Reshaping a minibinder for a PIN domain protein

The target is a PIN domain-containing protein from Sulfolobaceae.

Target sequence: MDNLLKFSGFNISSSGSTVDTLILLYPKLINLACLYIFNMFAVISPSAFGKLKEILGSNKNYKFVITTLGVSFAIKSGIDIDSALDRGVIVRAFSHKPPKVGNLPQYESEAIMVAFELNALLIAEDKDVINKAKELGVNAIPIEELLASS

Starting binder sequence: NDDEEELREIMRYIWEERLEFLEELLEVIESRKEEAESLVETEEDERLIRKLERMISDLEALYEMVDESKEEVEAALAQ

Predicted starting complex, target first:
Amino acid sequence: MDNLLKFSGFNISSSGSTVDTLILLYPKLINLACLYIFNMFAVISPSAFGKLKEILGSNKNYKFVITTLGVSFAIKSGIDIDSALDRGVIVRAFSHKPPKVGNLPQYESEAIMVAFELNALLIAEDKDVINKAKELGVNAIPIEELLASS
Amino acid sequence: NDDEEELREIMRYIWEERLEFLEELLEVIESRKEEAESLVETEEDERLIRKLERMISDLEALYEMVDESKEEVEAALAQ
């Protein structure tokens, strides 16, 4: 995300761009801003992995994210995430020190912190995960709420 | 306690990075608007002028939305 912004600023403002170049780069700037400002990302907590199919079928406008510790949890638990990966779900690690969020397992703490970092919606089924995310200012909802809003 | 303090420090760091990102985004938006305005002054093709004027209007609207997001982050950091 930061690299794309710096690339856009570098090329247009410093080189005396043509009208065609400016028009070409303009949609990328709009898309970048919209991804961040409008909560276009939705992180799926490992507590919700039992209903991945329903979540991915509910609203195609979100860019869905699962975390690297979430993938590890799914493998250890025998949860099939291959179809989600084939549908283009993004896998992302938290970009800073491993989080410790309350008494939650590390794989749930990472989901909360990635949602915080991306300014994303968090989709979860575990009430303790939802409540803790809300305490930190993360927009967290249960699966039922996501499905009802479709 | 120490775990809560570490979490608060990480969150503050992320808010500060977000603030820097939003400030850079505002600078890019303003720079693109200024360049589009300059191109309008010298462009003779009426179709391109209309595209540039629409771009300027959209960039002004985008600037306001990004600035509102920046104000929210500043409020969070002021706590």

All structures and binding effects here are a prediction model's plausible estimates, and none has been measured.

Q: What does p.Leu7Phe + p.Arg18Lys + p.Leu25Tyr do to the starting binder, our baseline?

A: Predicted binding is reduced, and the mutant is discarded. It cannot be placed reliably on the target. Leu7 rested against target Met113 and Leu136, Arg18 hydrogen-bonded to the target's Phe116 backbone, and Leu25 met target Ala33. Aromatic rings may be too bulky for those leucine sites.

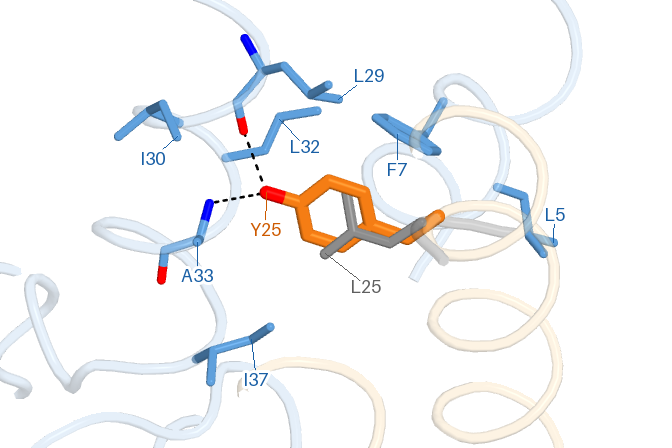
Binder p.Leu25Tyr near target Leu29, Leu32 and Ala33, with the old side chain gray, the new one orange and target residues blue. Dashes in these pictures mark polar contacts in a single prediction; a bond that most other predictions lack is treated as absent in the text.

Q: How does p.Glu17Leu + p.Glu43Arg + p.Leu52Met fare?

A: Predicted binding is essentially unchanged, so the baseline stays. Leu17 removes a negative charge near target Glu117, but Met52 gives up leucine's contact with target Val19, and these effects may cancel. Binder position 43 remains peripheral.

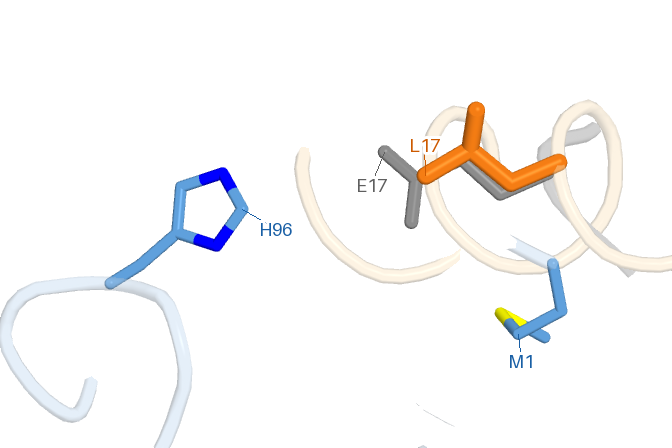
Binder p.Glu17Leu near target Met1 and His96.

Q: What about p.Ile10Val + p.Glu17Asp + p.Met55Gln?

A: The mutant is expected to bind about as well and is not kept. Val10 still meets target Phe94, while polar Gln55 loses methionine's contacts with target Leu22, Ile23 and Tyr26. The binder shifts, perhaps compensating.

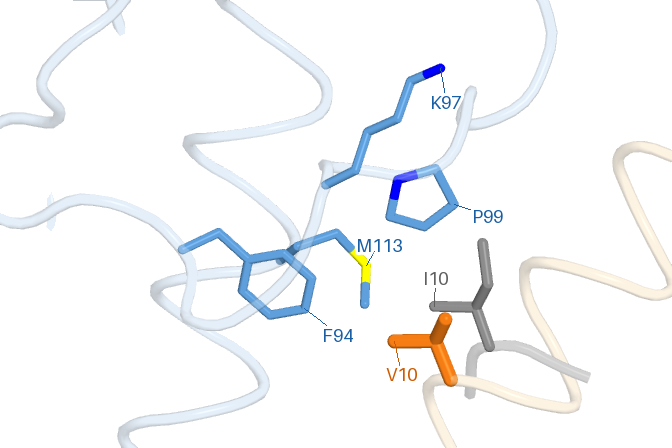
Binder p.Ile10Val near target Phe94, Pro99 and Met113.

Q: What follows from p.Leu48Pro + p.Lys51Leu + p.Leu52Ile, in the second helix?

A: There is no clear predicted change, and the baseline stands. Binder positions 48 and 52 largely let go of target Val19 while Leu51 settles against target Ile23, apparently an even hydrophobic trade.

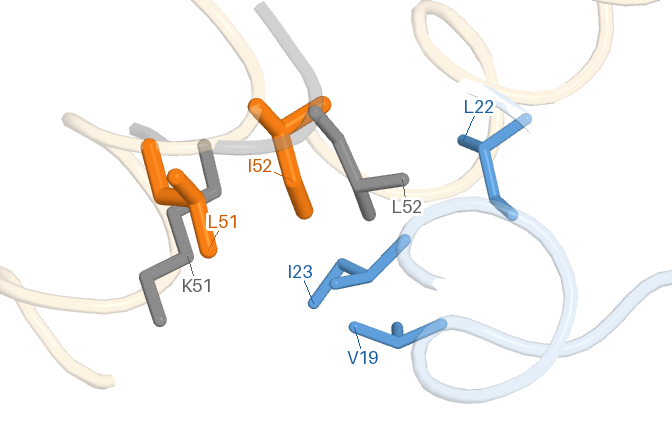
Binder p.Lys51Leu + p.Leu52Ile near target Val19, Leu22 and Ile23.

Q: How does p.Ile14Leu + p.Glu17Phe + p.Val66Asp compare?

A: It brings a large predicted loss and is dropped. No dependable binding arrangement emerges. Ile14 lay against target Phe94, Phe116 and Glu117, and Val66 against target Ile37. Burying a charged aspartate beside that isoleucine could be costly, though the other mutations may contribute.

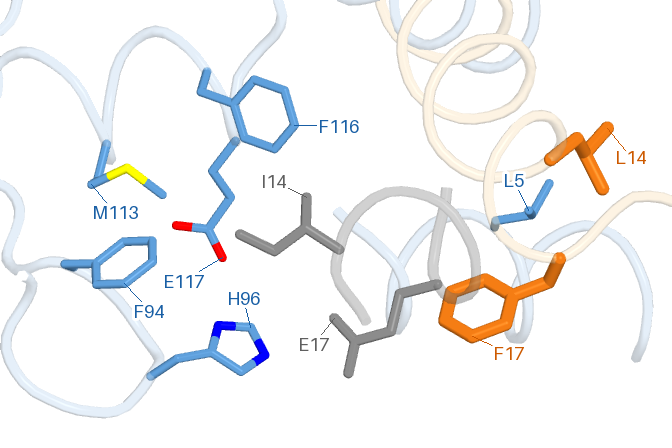
Binder p.Ile14Leu + p.Glu17Phe, overlaid on the baseline's pose, near target Phe94, His96, Phe116 and Glu117.

Q: What happens with p.Leu7Phe + p.Arg32Ser + p.Leu39Met?

A: This is expected to be a weaker binder and is set aside. Its placement is uncertain. Phe7 again may crowd target Met113 and Leu136, and serine is probably too short to replace Arg32 against target Leu22. Leu39 had contacted target Val19.

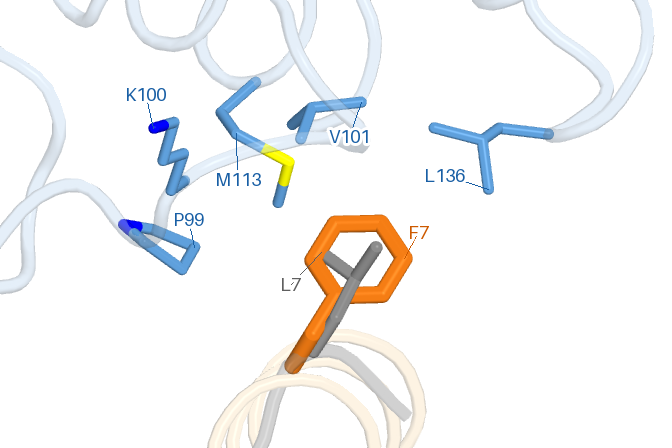
Binder p.Leu7Phe near target Val101, Met113 and Leu136.

Q: And p.Phe21Trp + p.Ser69Leu?

A: Predicted binding holds level, leaving the baseline in place. Trp21 keeps an aromatic contact with target Tyr36, and Leu69 only grazes target Ile37 and Asn119. Elsewhere, some contacts with target Leu22, Ile30 and Ala33 disappear.

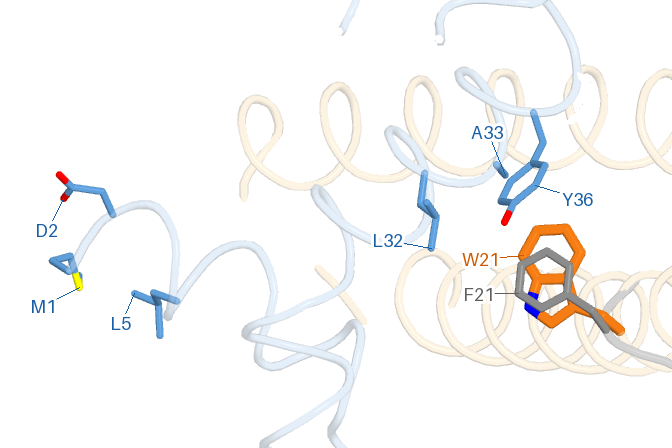
Binder p.Phe21Trp near target Leu5, Leu32 and Tyr36.

Q: What is the effect of p.Leu25Met + p.Val66Gly?

A: The mutant is predicted to bind far more weakly and is rejected. The model finds no convincing fit. Glycine removes the side chain that met target Ile37 and can destabilize a helix, while methionine may suit target Ala33 less well than leucine.

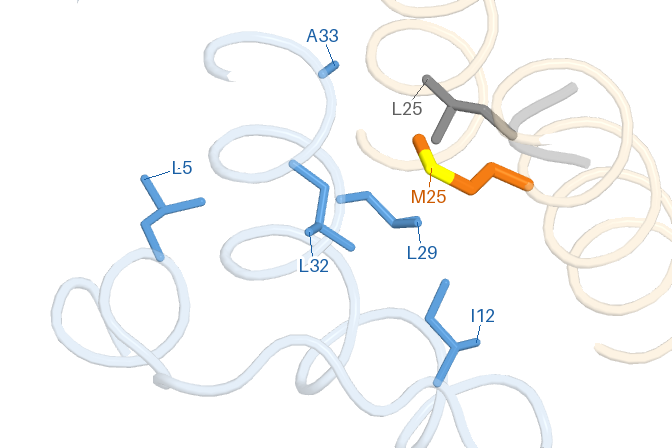
Binder p.Leu25Met near target Leu29, Leu32 and Ala33.

Q: How does p.Val28Gln + p.Asp58Gly fare?

A: Predicted binding is improved, and this becomes the baseline. Val28 sat against target Leu29, whereas Gln28 only brushes it and target Ile12. Gly58 loses aspartate's hydrogen bond to target Tyr26. These contacts do not explain the gain.

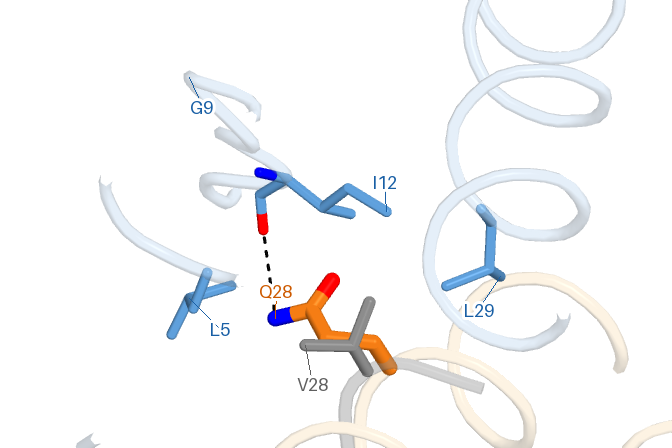
Binder p.Val28Gln near target Ile12 and Leu29.

Q: What does p.Tyr13Glu + p.Arg32Tyr + p.Met55Ile do?

A: Predicted binding is about the same, so none is retained. Tyr32 spreads across target Ile12, Leu22, Leu25, Tyr26 and Leu29, adding backbone hydrogen bonds, and Glu13 hydrogen-bonds to target His96. Ile55 loses contact with target Leu22, possibly offsetting those additions.

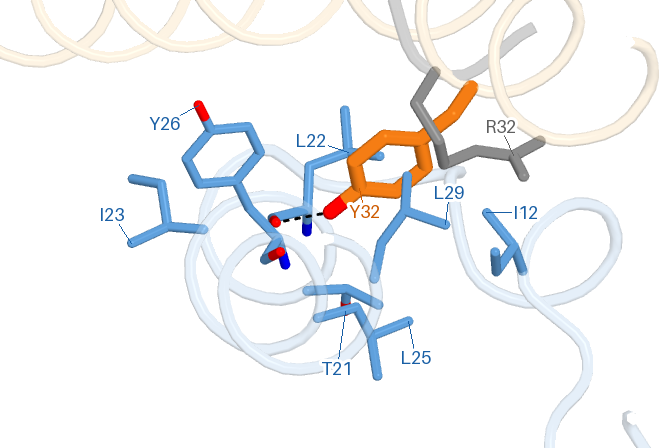
Binder p.Arg32Tyr near target Ile12, Leu22, Tyr26 and Leu29.

Q: What about p.Glu4Asp + p.Glu17Gln + p.Arg32Phe?

A: The result is a predicted gain, and all three enter the baseline. Arg32 reached target Leu22 and Leu29; Phe32 also covers target Phe10, Ile12, Leu25 and Tyr26. An uncharged ring on this hydrophobic patch is the likeliest cause, since Asp4 and Gln17 make no lasting contact, but it is not tested alone.

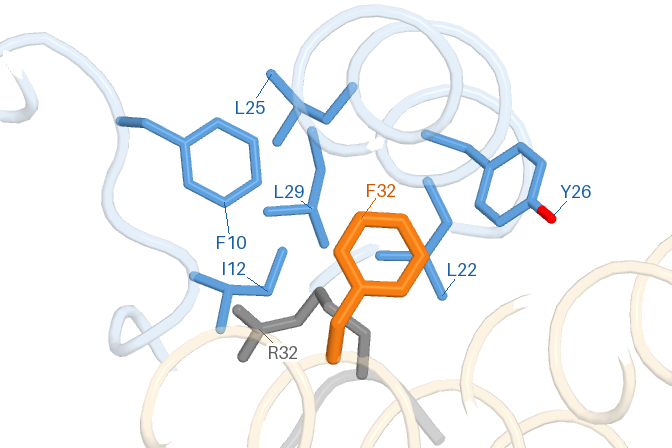
Binder p.Arg32Phe near target Phe10, Ile12, Leu22, Leu25, Tyr26 and Leu29.

Q: What happens with p.Ile10Pro + p.Phe21Ala + p.Leu48Lys?

A: This mutant is predicted to bind more tightly and becomes the baseline. Ala21 keeps target Tyr36 but gives up target Leu5, Phe7 and Leu32. Pro10 stays on target Phe94 and trades target Pro99 for His96, while Lys48 still meets target Val19. Binder Leu7, Met11 and Ile14 gain contacts, suggesting that the first helix seats better.

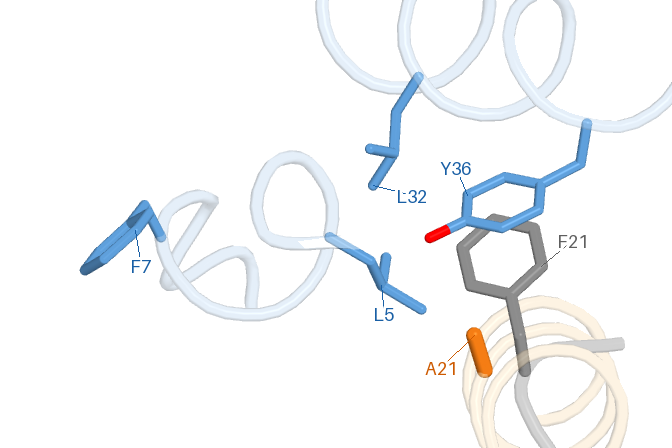
Binder p.Phe21Ala near target Leu5, Phe7, Leu32 and Tyr36.

Q: How does p.Ser31Asn + p.Phe32Tyr + p.Met65Ile compare?

A: Predicted binding is sharply reduced, and the baseline stays. Tyr32 hydrogen-bonds to the target backbone but loses target Phe10 and Ile12, perhaps because its hydroxyl repositions the ring. Ile65 loses target Phe38 and Asn31 finds no stable partner, so the cause may be shared.

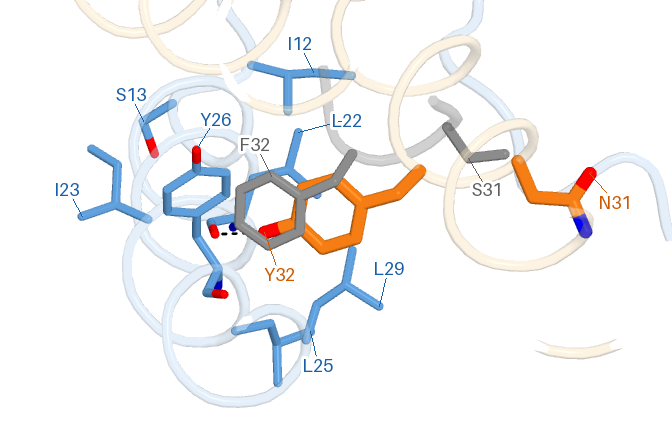
Binder p.Ser31Asn + p.Phe32Tyr near target Ile12, Ser13, Leu22 and Tyr26.

Q: What follows from p.Asp4Glu + p.Trp15Arg + p.Gln28Ile?

A: Expected binding hardly moves, and the mutant is not adopted. Glu4 preserves a salt bridge to target Lys132 but approaches the like-charged target Glu135. Arg15 still leans on target Phe116. Ile28 contacts target Phe7 and Phe10 but forfeits glutamine's hydrogen bond to the target's Ile12 backbone.

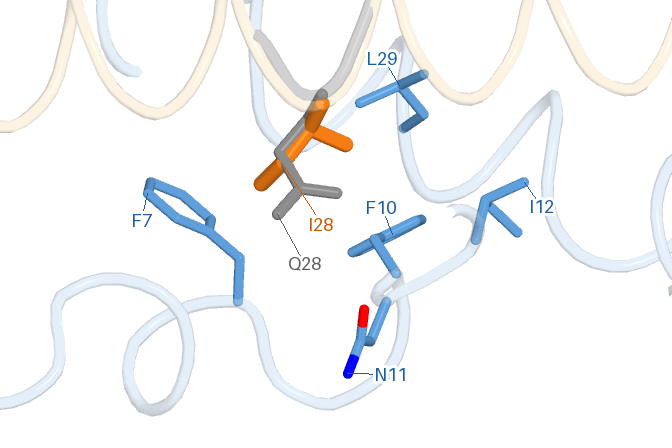
Binder p.Gln28Ile near target Phe7, Phe10 and Ile12.

Q: And p.Arg18Lys + p.Met55Glu + p.Ser69Thr?

A: A predicted loss leaves the baseline as it is. Lys18 keeps the bond to the target's Phe116 backbone, and Thr69 meets target Tyr36. Glu55 hydrogen-bonds to target Tyr26 but leaves target Leu22 and Ile23, whose nonpolar surface probably disfavors its charge. The binder shifts, and its Gln28 and Phe32 lose their hold on target Ile12.

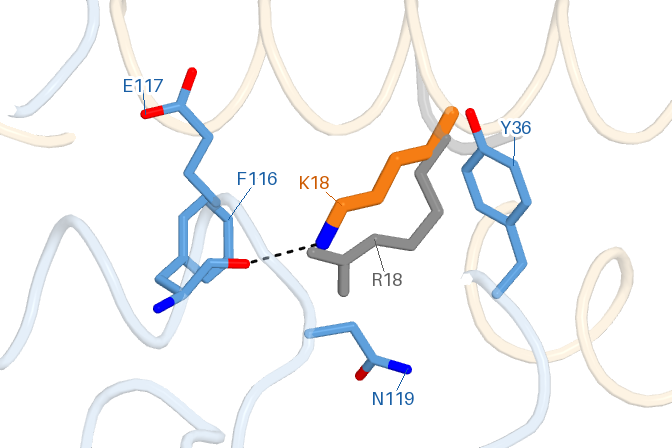
Binder p.Arg18Lys near target Tyr36, Phe116 and Asn119.

Q: What is the effect of p.Lys48Met + p.Ser69Met?

A: Predicted binding is effectively unchanged, and neither is kept. Met48 contacts target Val19 as lysine did. Met69 lies more fully against target Tyr36 and Ile37 than serine, without evident benefit.

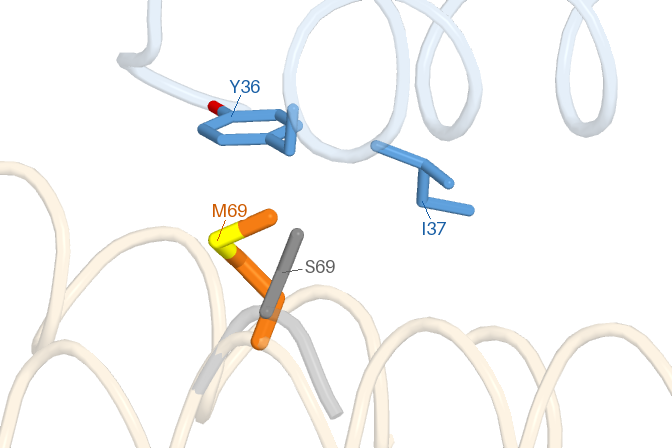
Binder p.Ser69Met near target Tyr36 and Ile37.

The best design overall carries p.Glu4Asp + p.Ile10Pro + p.Glu17Gln + p.Phe21Ala + p.Val28Gln + p.Arg32Phe + p.Leu48Lys + p.Asp58Gly. Its interface is confidently modelled, and it is expected to be a much stronger binder than the start.

Final binder sequence: NDDDEELREPMRYIWEQRLEALEELLEQIESFKEEAESLVETEEDERKIRKLERMISGLEALYEMVDESKEEVEAALAQ

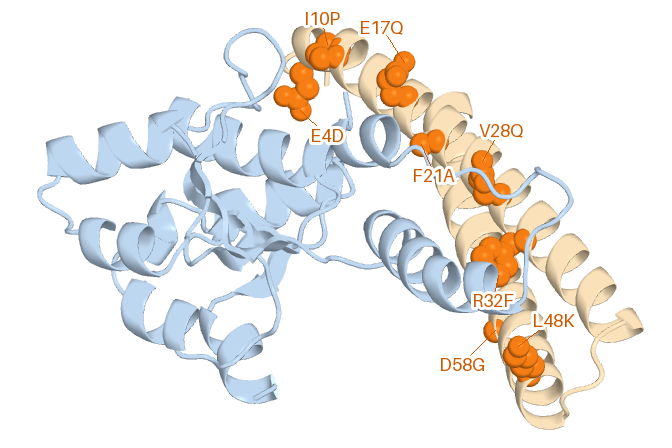
The final complex, with the target pale blue, the binder pale orange and side chains that differ from the start as orange spheres.

The predictions favor a long, mostly hydrophobic face spanning both binder helices. On the first, Leu7, Met11 and Ile14 cover the target around Phe94, Met113 and Phe116, Leu25 meets target Ala33, and Phe32 fills the patch around target Phe10, Ile12 and Tyr26. On the second, nonpolar Met55, Leu59, Leu62 and Met65 follow the target from Leu22 to Phe38. Polar side chains supplement this: Asp4 pairs with target Lys132, while Arg18, Gln28 and Glu35 hydrogen-bond to the target backbone. Binder position 21 can be small, and position 48 accepts varied chemistry.

The predictions disfavor mutants that replace binder Val66 or Leu25, or that carry Phe7, Lys18 or Glu55, and they lean toward phenylalanine over tyrosine at binder position 32. Because every mutation comes with others, each of these preferences remains an inference.